Designing a minibinder against an Fe-S metabolism associated domain protein

An arginine stands out at this site on the Fe-S metabolism associated domain protein of Micavibrio aeruginosavorus. It offers a positive charge just past a serine, a proline and an asparagine, near a helix bearing an exposed tryptophan and tyrosine. All structures and binding outcomes here were computed, and none was checked by experiment.

Target sequence: MSETTLDDLIGSFSLFDDWEDKYRYIIDLGRRVPVMDPALKVDEHFVKGCTSKVWMIAGWRDGRFHFEADSDAQIIRGLIYILMLAYEGKDRAGVESVDIQQIFSDLELDQHLSPNRRNGFFAMVEKIMALARLGDA

Starting binder, 68 residues: NPSMTARERRRDRIRKRFFARLDSLHARAREHGGPGSPATNAVDATIDALAEFLLGDDAEAAERFLDQ

In silico complex, binder last:
Amino acid sequence: MSETTLDDLIGSFSLFDDWEDKYRYIIDLGRRVPVMDPALKVDEHFVKGCTSKVWMIAGWRDGRFHFEADSDAQIIRGLIYILMLAYEGKDRAGVESVDIQQIFSDLELDQHLSPNRRNGFFAMVEKIMALARLGDA
Amino acid sequence: NPSMTARERRRDRIRKRFFARLDSLHARAREHGGPGSPATNAVDATIDALAEFLLGDDAEAAERFLDQ
């Protein structure tokens, strides 16, 4: 993974004034998401509420949250990368403090994502939070 | 741009066709779309095809999609 921070991404994204450039940027971000092992692309790992196929697994290791996700839609892989910057490697307090609504607003995604993609984004967030709750209490 | 190769010009035309279609589809989706609607699904399918083109550079596949 590159050393890109969420703040760097928000800054870069704010430089684009039209949705063409924003979509191209999101699609390019998806290139940074590792391809999930096909053996893990099973129904148990589906994220419900997405119109595209999205798989997600997650867990805690040494007090840090880790998740993997993949999708058959490249734009969704770009959204996954944004979620990785927001949640990956955080401790429990860090995961719980992510203001995903503010991040979504800062990226202006409410203006540019279709309703299907918007619903899919928040379905992934719900899955992340559900998986984070299953970890070490 | 006179310095662009024929391949680069074809790629540029394909990209412009995608975004012209997306402009039209977004207008329809704003008026008639919601989750699962045909207009919304068409936006998503077009973005998916654009992403395949941008990542894989298959001009023939992109043109087949756009010619529909």
């Amino acid at each position: 993974m590159s050393e890109t921070t969420l703040d760097d991404l928000i800054g870069s994204f704010s430089l684009f004034d039209d949705w063409e450039d924003k979509y191209r940027y999101i699609i390019d971000l998806g290139r940074r998401v590792p391809v999930m092992d096909p053996a893990l692309k099973v129904d148990e790992h589906f994220v419900k509420g997405c119109t595209s196929k999205v798989w997600m697994i997650a867990g805690w290791r040494d007090g840090r949250f880790h998740f993997e996700a993949d999708s058959d839609a490249q734009i969704i892989r770009g959204l996954i990368y944004i979620l990785m910057l927001a949640y990956e490697g955080k401790d429990r307090a860090g995961v719980e403090s992510v203001d995903i609504q503010q991040i979504f607003s800062d990226l202006e995604l409410d203006q540019h994502l279709s309703p299907n993609r918007r619903n899919g984004f928040f379905a992934m967030v719900e899955k992340i939070m559900a998986l984070a709750r299953l970890g070490d209490a | 741009n006179p310095s662009m190769t024929a391949r680069e010009r074809r790629r540029d035309r394909i990209r412009k066709r995608f975004f012209a279609r997306l402009d039209s589809l977004h207008a329809r989706a704003r008026e008639h779309g919601g989750p699962g609607s045909p207009a919304t699904n068409a936006v998503d399918a077009t973005i998916d095809a654009l992403a395949e083109f941008l990542l894989g550079d298959d001009a023939e596949a992109a043109e087949r999609f756009l010619d529909q």

The binder met the target with two helices and the loop between them. On helix 1, F19, L22, D23 and H26 gathered around the target's W19. On helix 2, D44 and D48 paired with that arginine, R117, while I47, A51 and L55 lay along the target's Y23, I75, I27, Q74 and R31. A script chose the mutations, all in the binder, and applied each set to the running best, initially the starting design.

D44A with L54M likely made a far looser binder than the starting design. The variant could not be placed reliably on the target. D44 had hydrogen bonded to the target's S114 and N116 and formed a salt bridge with R117, none of which an alanine side chain can do. L54 had only grazed the target, so losing the aspartate was the likelier cause.

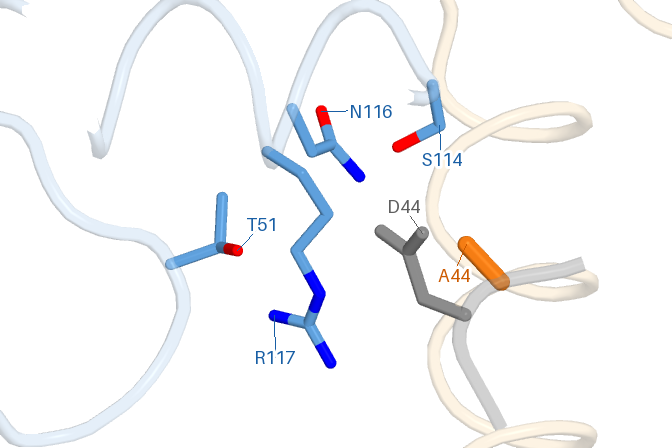
D44A laid onto the earlier pose near the target's S114, N116 and R117, with the old side chain gray, the new one orange and target residues blue. Throughout, dashed lines are the polar contacts of just the one model drawn; the description keeps to bonds found in a majority of the models.

For V43T with D48E, the predicted change in binding was essentially nil. The longer E48 kept the salt bridge to the target's R117, reached A73 and hydrogen bonded to the backbone of Q74 and I75. T43 gave up valine's faint contact with S114. The added bonds brought no net benefit, and neither mutation was kept.

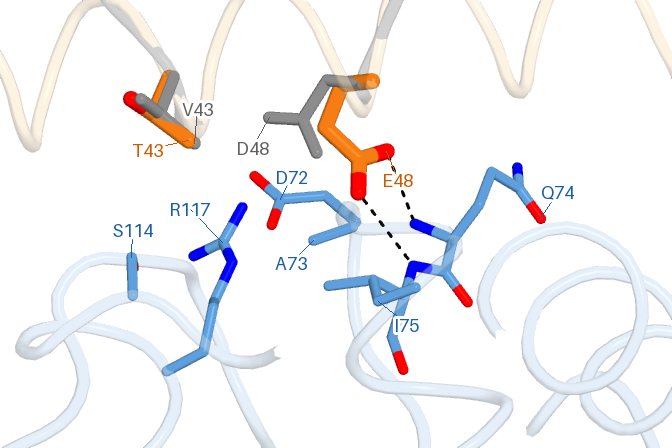
D48E and V43T with the target's A73, Q74, I75, S114 and R117.

When the binder took on I47D, its predicted engagement with the target was enhanced. The isoleucine in helix 2 had rested against the target's Y23 and I75. Aspartate stayed against Y23, hydrogen bonded to it and added a salt bridge to R117, suggesting that this seemingly hydrophobic spot had polar partners to satisfy. Elsewhere, the binder's F19 and L50 reached Y23, while L22 and H26 left W19. I47D entered the running best.

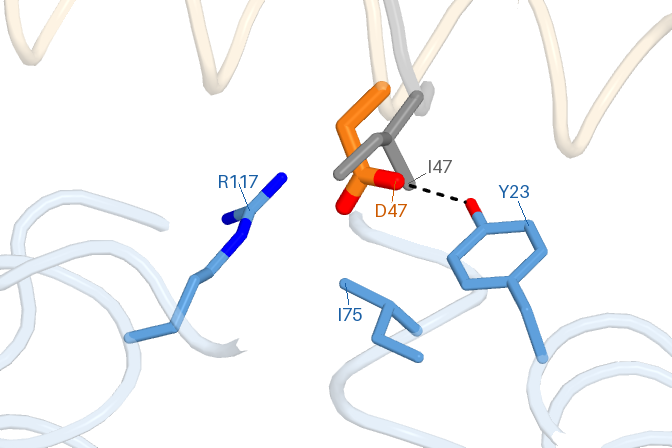
I47D with the target's Y23, I75 and R117.

F19Y, D47R, E52R and L55Q together were computed to bind far more weakly. No dependable pose emerged. D47R put a positive charge where aspartate had paired with the target's R117, making repulsion a plausible cause. The other mutations altered residues touching the target's E20, Y23, I27, R31 and Q74, so the blame could not be assigned.

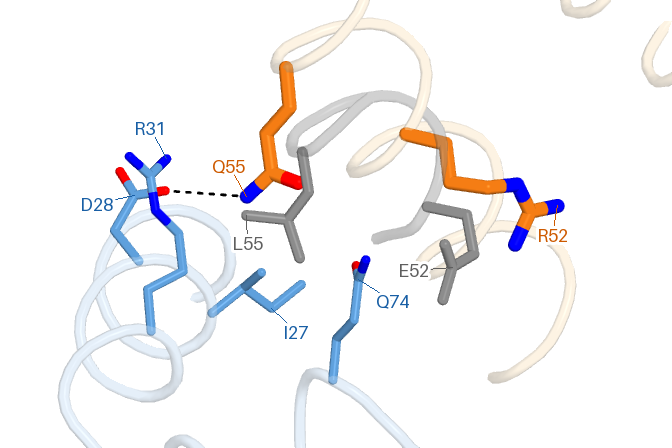
L55Q and E52R with the target's I27, R31 and Q74.

For the L55H variant, predicted affinity fell relative to the running best. Leucine, toward the end of helix 2, had nestled against the target's I27, R31 and Q74. Histidine hydrogen bonded to R31 but lost the other two, and the binder's L54 came away from R24. In this setting, the new bond apparently did not repay the lost packing.

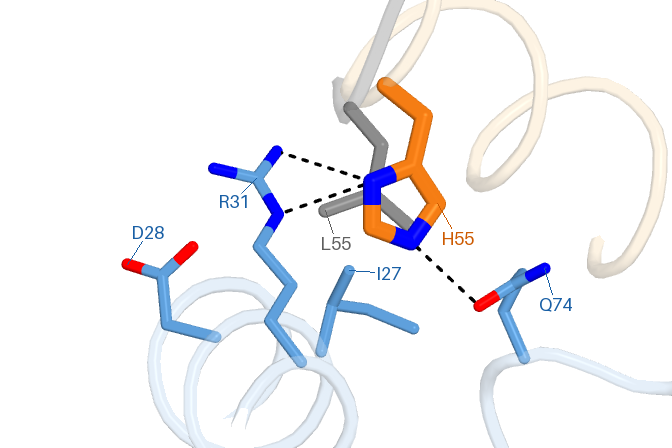
L55H with the target's I27, R31 and Q74.

The expected effect of F19R, V43I, A51M and L54Q on affinity was strongly detrimental. R19 formed salt bridges with the target's D18 and E20 in place of phenylalanine's packing against E20 and Y23. M51 lay against Y23 and R24, away from alanine's place at I27 and Q74. Q54 only brushed the target, and I43 stayed on S114. The binder seemed to have shifted, perhaps because methionine was too large for its spot.

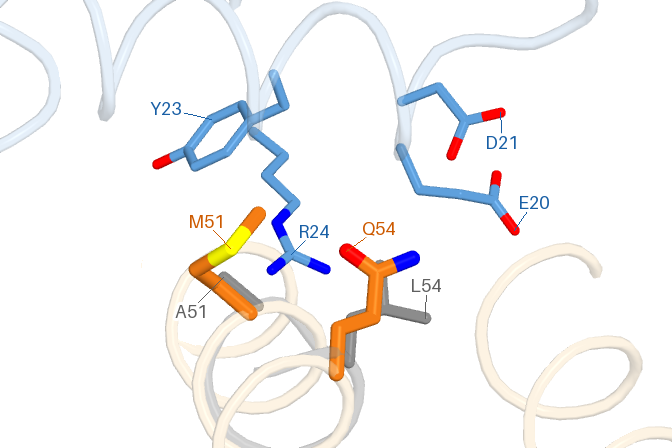
A51M and L54Q, with the old binder laid onto the new pose, near the target's E20, D21, Y23 and R24.

T40V, N41E, D47Y and E52S likely left the binder far looser than the running best. The model found no convincing placement. Tyrosine at 47 removed the charge facing the target's R117 and added bulk beside Y23. The residues that had hydrogen bonded to N116 and Q74, the binder's N41 and E52, were also replaced, leaving several possible causes.

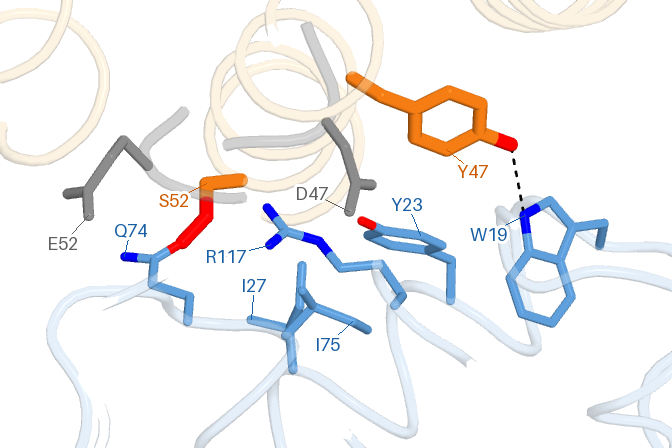
D47Y and E52S with the target's Y23, Q74, I75 and R117.

With H26S, the predicted change in binding was a decrease. In the running best, this helix 1 histidine leaned on the target's S114. Serine made no lasting contact, probably because it was too short to reach the target's loop.

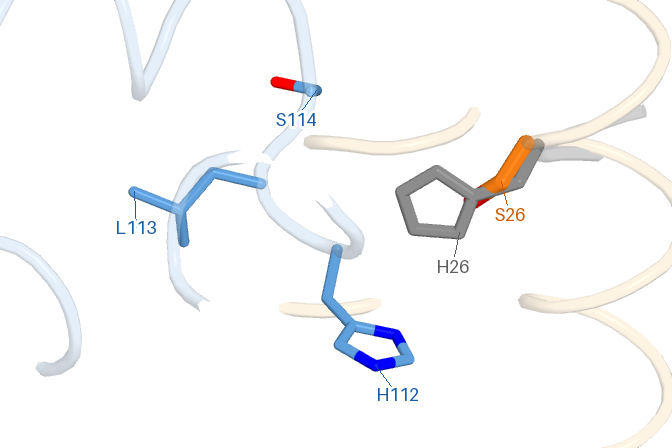
H26S with the target's H112, L113 and S114.

Once the binder carried R15Q and H26F, its modelled engagement was enhanced. F26 spread across the target's H112, L113 and S114, where histidine had reached only S114. Q15 hydrogen bonded to the target's R24, whereas arginine had just skimmed E20, and the binder's R11 no longer sat near the like charge of R24. Broader nonpolar contact and reduced repulsion could both have helped. Both mutations were carried forward.

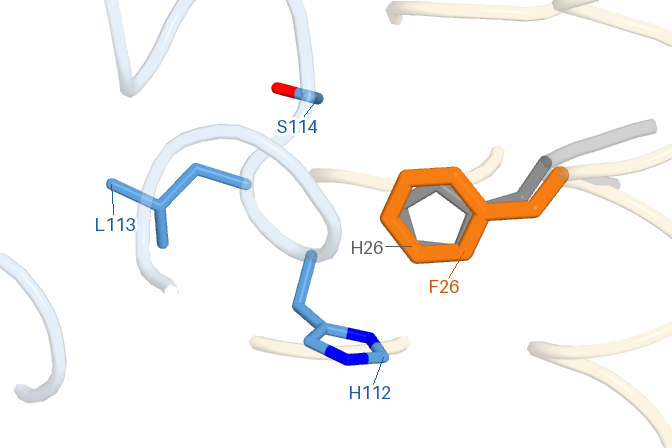
H26F with the target's H112, L113 and S114.

The computation for F19Y, D48Y, L54V and L55M gave much weaker binding. The variant had no trustworthy pose. D48Y removed a salt bridge to the target's R117, while the rest changed hydrophobic side chains lying along the helix that carries Y23, I27 and R31. Their separate costs were unknown.

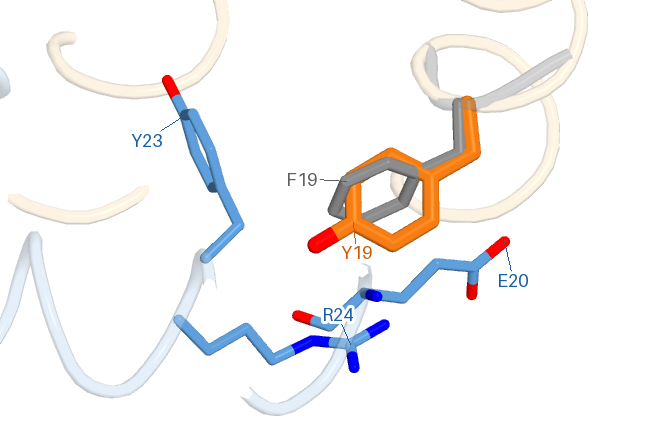
F19Y laid onto the earlier pose near the target's E20, Y23 and R24.

For the variant with A29V, P35A, T40A and L55H, predicted affinity rose. V29 gained a contact with the target's P115, which A35 and A40 also touched, giving the proline ring small nonpolar neighbors. H55 hydrogen bonded to R31 and this time retained I27 and Q74. The binder's F19 and L22 also regained W19, although F26 left S114. Since L55H alone had scored as a loss in an earlier background, the accompanying changes may have let the histidine sit better. All four joined the running best.

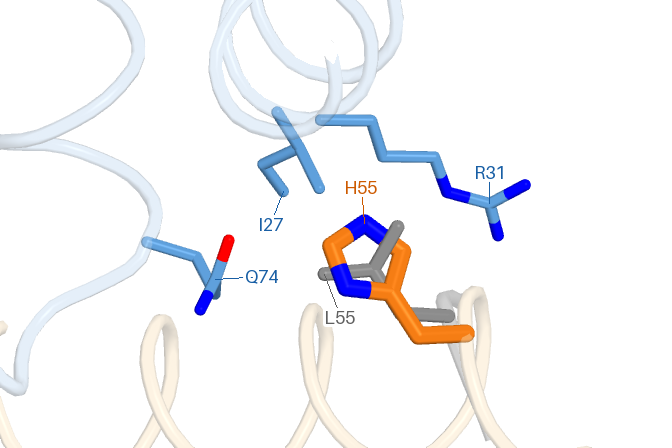
L55H with the target's I27, R31 and Q74.

F19Y with L54H was expected to be highly detrimental to affinity. F19 had been tucked among the target's W19, E20, Y23 and R24, but Y19 ended up only glancing off P115, across the site. H54 lost leucine's contacts with I27 and R31, and the bond from the binder's Q15 to R24 vanished. The pose had evidently moved, perhaps because these positions did not accommodate more polar rings.

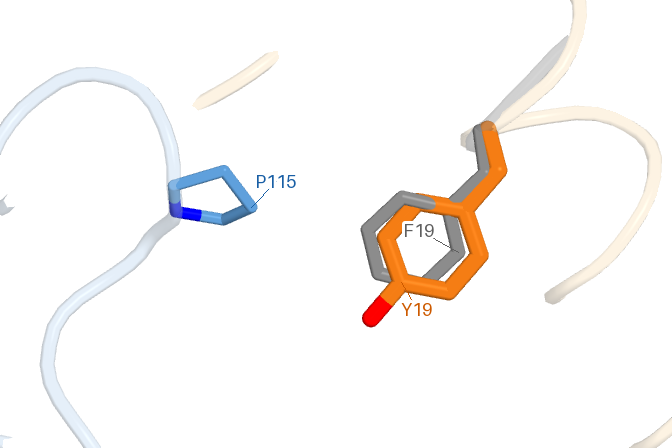
F19Y, with the old binder laid onto the new pose, near the target's P115.

D44Q likely made a much looser binder. The prediction no longer settled on a reliable complex. Aspartate had been bonded to the target's S114, N116 and R117. Glutamine can still form hydrogen bonds, but it is longer and uncharged. This lone mutation showed how sensitive the position was, presumably to charge, reach or both.

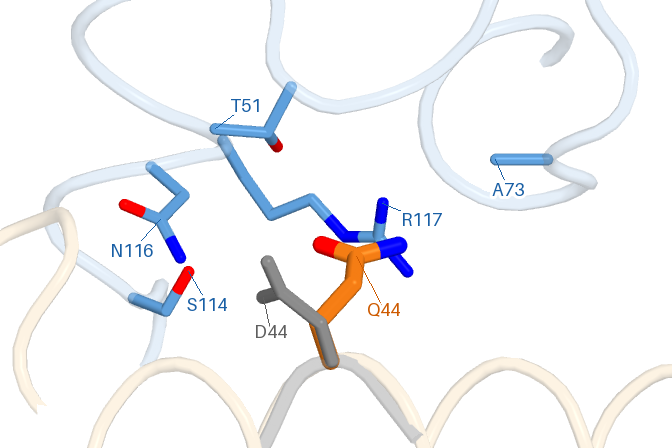
D44Q laid onto the earlier pose near the target's S114, N116 and R117.

The predicted change for F26Y with D47S was a drop in binding. Y26 hydrogen bonded to the backbone of the target's H112 and stayed on L113, but lost phenylalanine's contacts with W19 and Y23. S47 kept a hydrogen bond to Y23 while giving up I75 and the salt bridge to R117. The binder's D23 also bonded to W19 but came near the like charge of E20. Either mutation could have accounted for the decline.

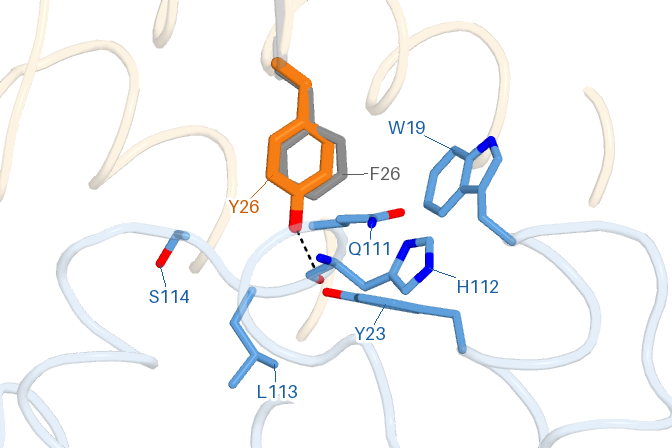
F26Y with the target's W19, Y23, H112 and L113.

With A40Y and D47E in place, the binder's predicted engagement was severely impaired. Y40 kept alanine's contact with the target's P115 and added a hydrogen bond to N116. E47 retained the R117 salt bridge but bonded to S114, leaving Y23 and I75. Meanwhile the binder's F19 and L22 lost W19. The larger side chains may have pushed the binder out of its earlier fit.

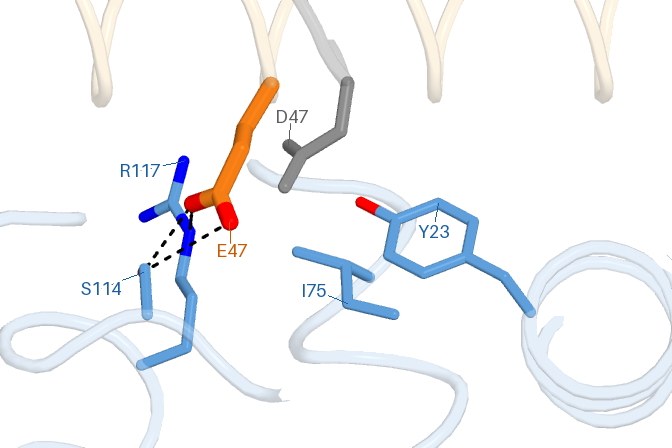
D47E with the target's Y23, I75, S114 and R117.

Far weaker binding was computed for L22T, A40M, D44V and L50K. No credible pose was obtained. Valine could not reproduce the polar bonds of D44 to the target's S114, N116 and R117, consistent with the earlier replacements there. The variant also added bulk beside P115 and put polar residues in place of leucines that had covered W19, Y23 and I27.

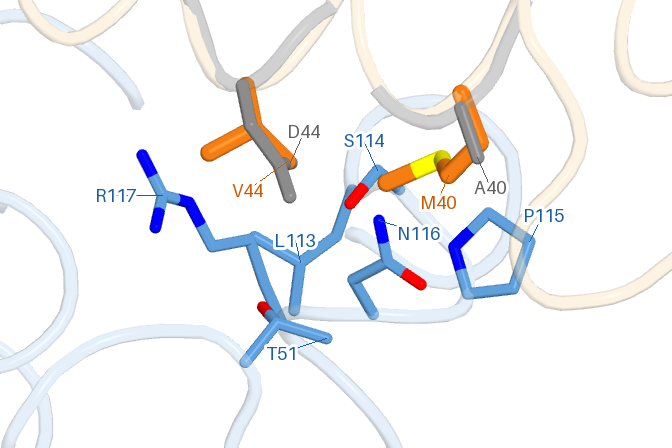
D44V and A40M laid onto the earlier pose near the target's S114, P115, N116 and R117.

For F19V, F26I, A35T and L54N together, predicted affinity fell steeply. The binder's position on the target became uncertain. Both phenylalanines had lain against the target's W19 and Y23, and smaller branched side chains probably could not cover the same surface. The changes facing P115 and I27 may also have contributed.

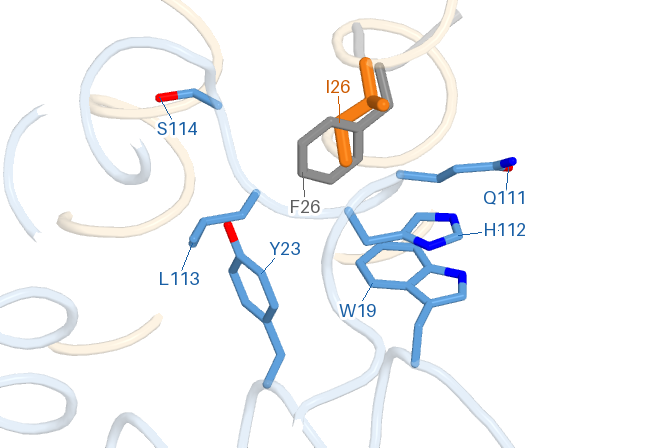
F26I laid onto the earlier pose near the target's W19, Y23, H112 and L113.

The modelled effect of D44E with L50R on affinity was strongly unfavorable. The variant lacked a well-defined pose. Glutamate preserved the charge at 44, but its extra carbon may have spoiled the fit to the target's S114, N116 and R117. L50R also put a charge where leucine had touched the target's I27, so length alone could not be blamed.

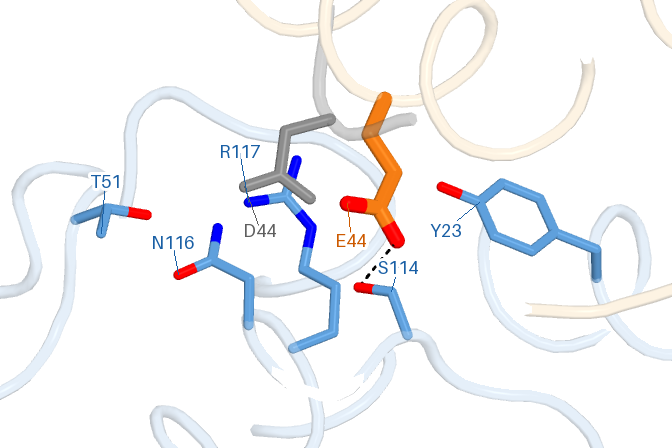
D44E with the target's S114, N116 and R117.

The best design overall combined R15Q, H26F, A29V, P35A, T40A, I47D and L55H. It was predicted to bind far better than the starting design, with a confidently modelled interface.

Final binder: NPSMTARERRRDRIQKRFFARLDSLFARVREHGGAGSPAANAVDATDDALAEFLHGDDAEAAERFLDQ

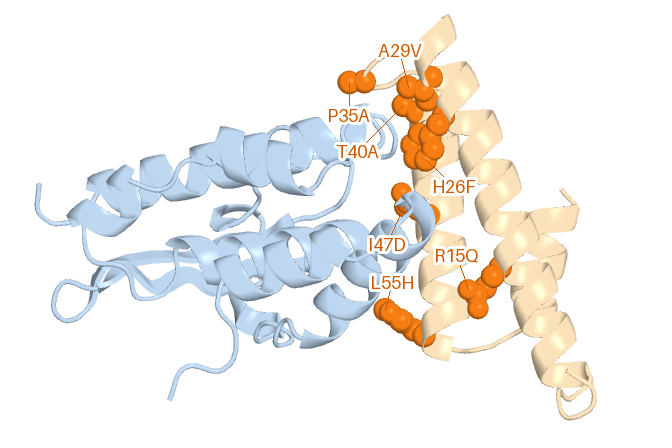
The whole final complex, with the target pale blue, the binder pale orange and the side chains that differ from the start as orange spheres.

The predictions favored a cluster of binder acids around the target's R117. D44 also bonded to S114 and N116, and every variant replacing it fared far worse, though only D44Q did so alone. D47 linked R117 to Y23 and was the one improvement traced to a single mutation. Position 48 appeared to accept aspartate or glutamate.

Around that cluster, the favored design placed the binder's F19, L22 and F26 over the target's W19 and Y23, with F26 extending to H112 and L113. Small nonpolar residues at binder positions 29, 35 and 40 surrounded the target's P115, and L50, A51 and L54 covered I27. At the edges, the binder's neutral Q15 met R24 and N41 bonded to N116, while H55 appeared acceptable when it kept I27 and Q74 as well as bonding to R31.

The predictions argued against changing the charge or length of the binder's aspartates at 44 and 47, shrinking or adding polarity to its phenylalanines at 19 and 26, and putting bulk at 40 or 51. Much of that evidence came from combined mutations and is tentative. New hydrogen bonds were repeatedly not enough when existing packing was lost.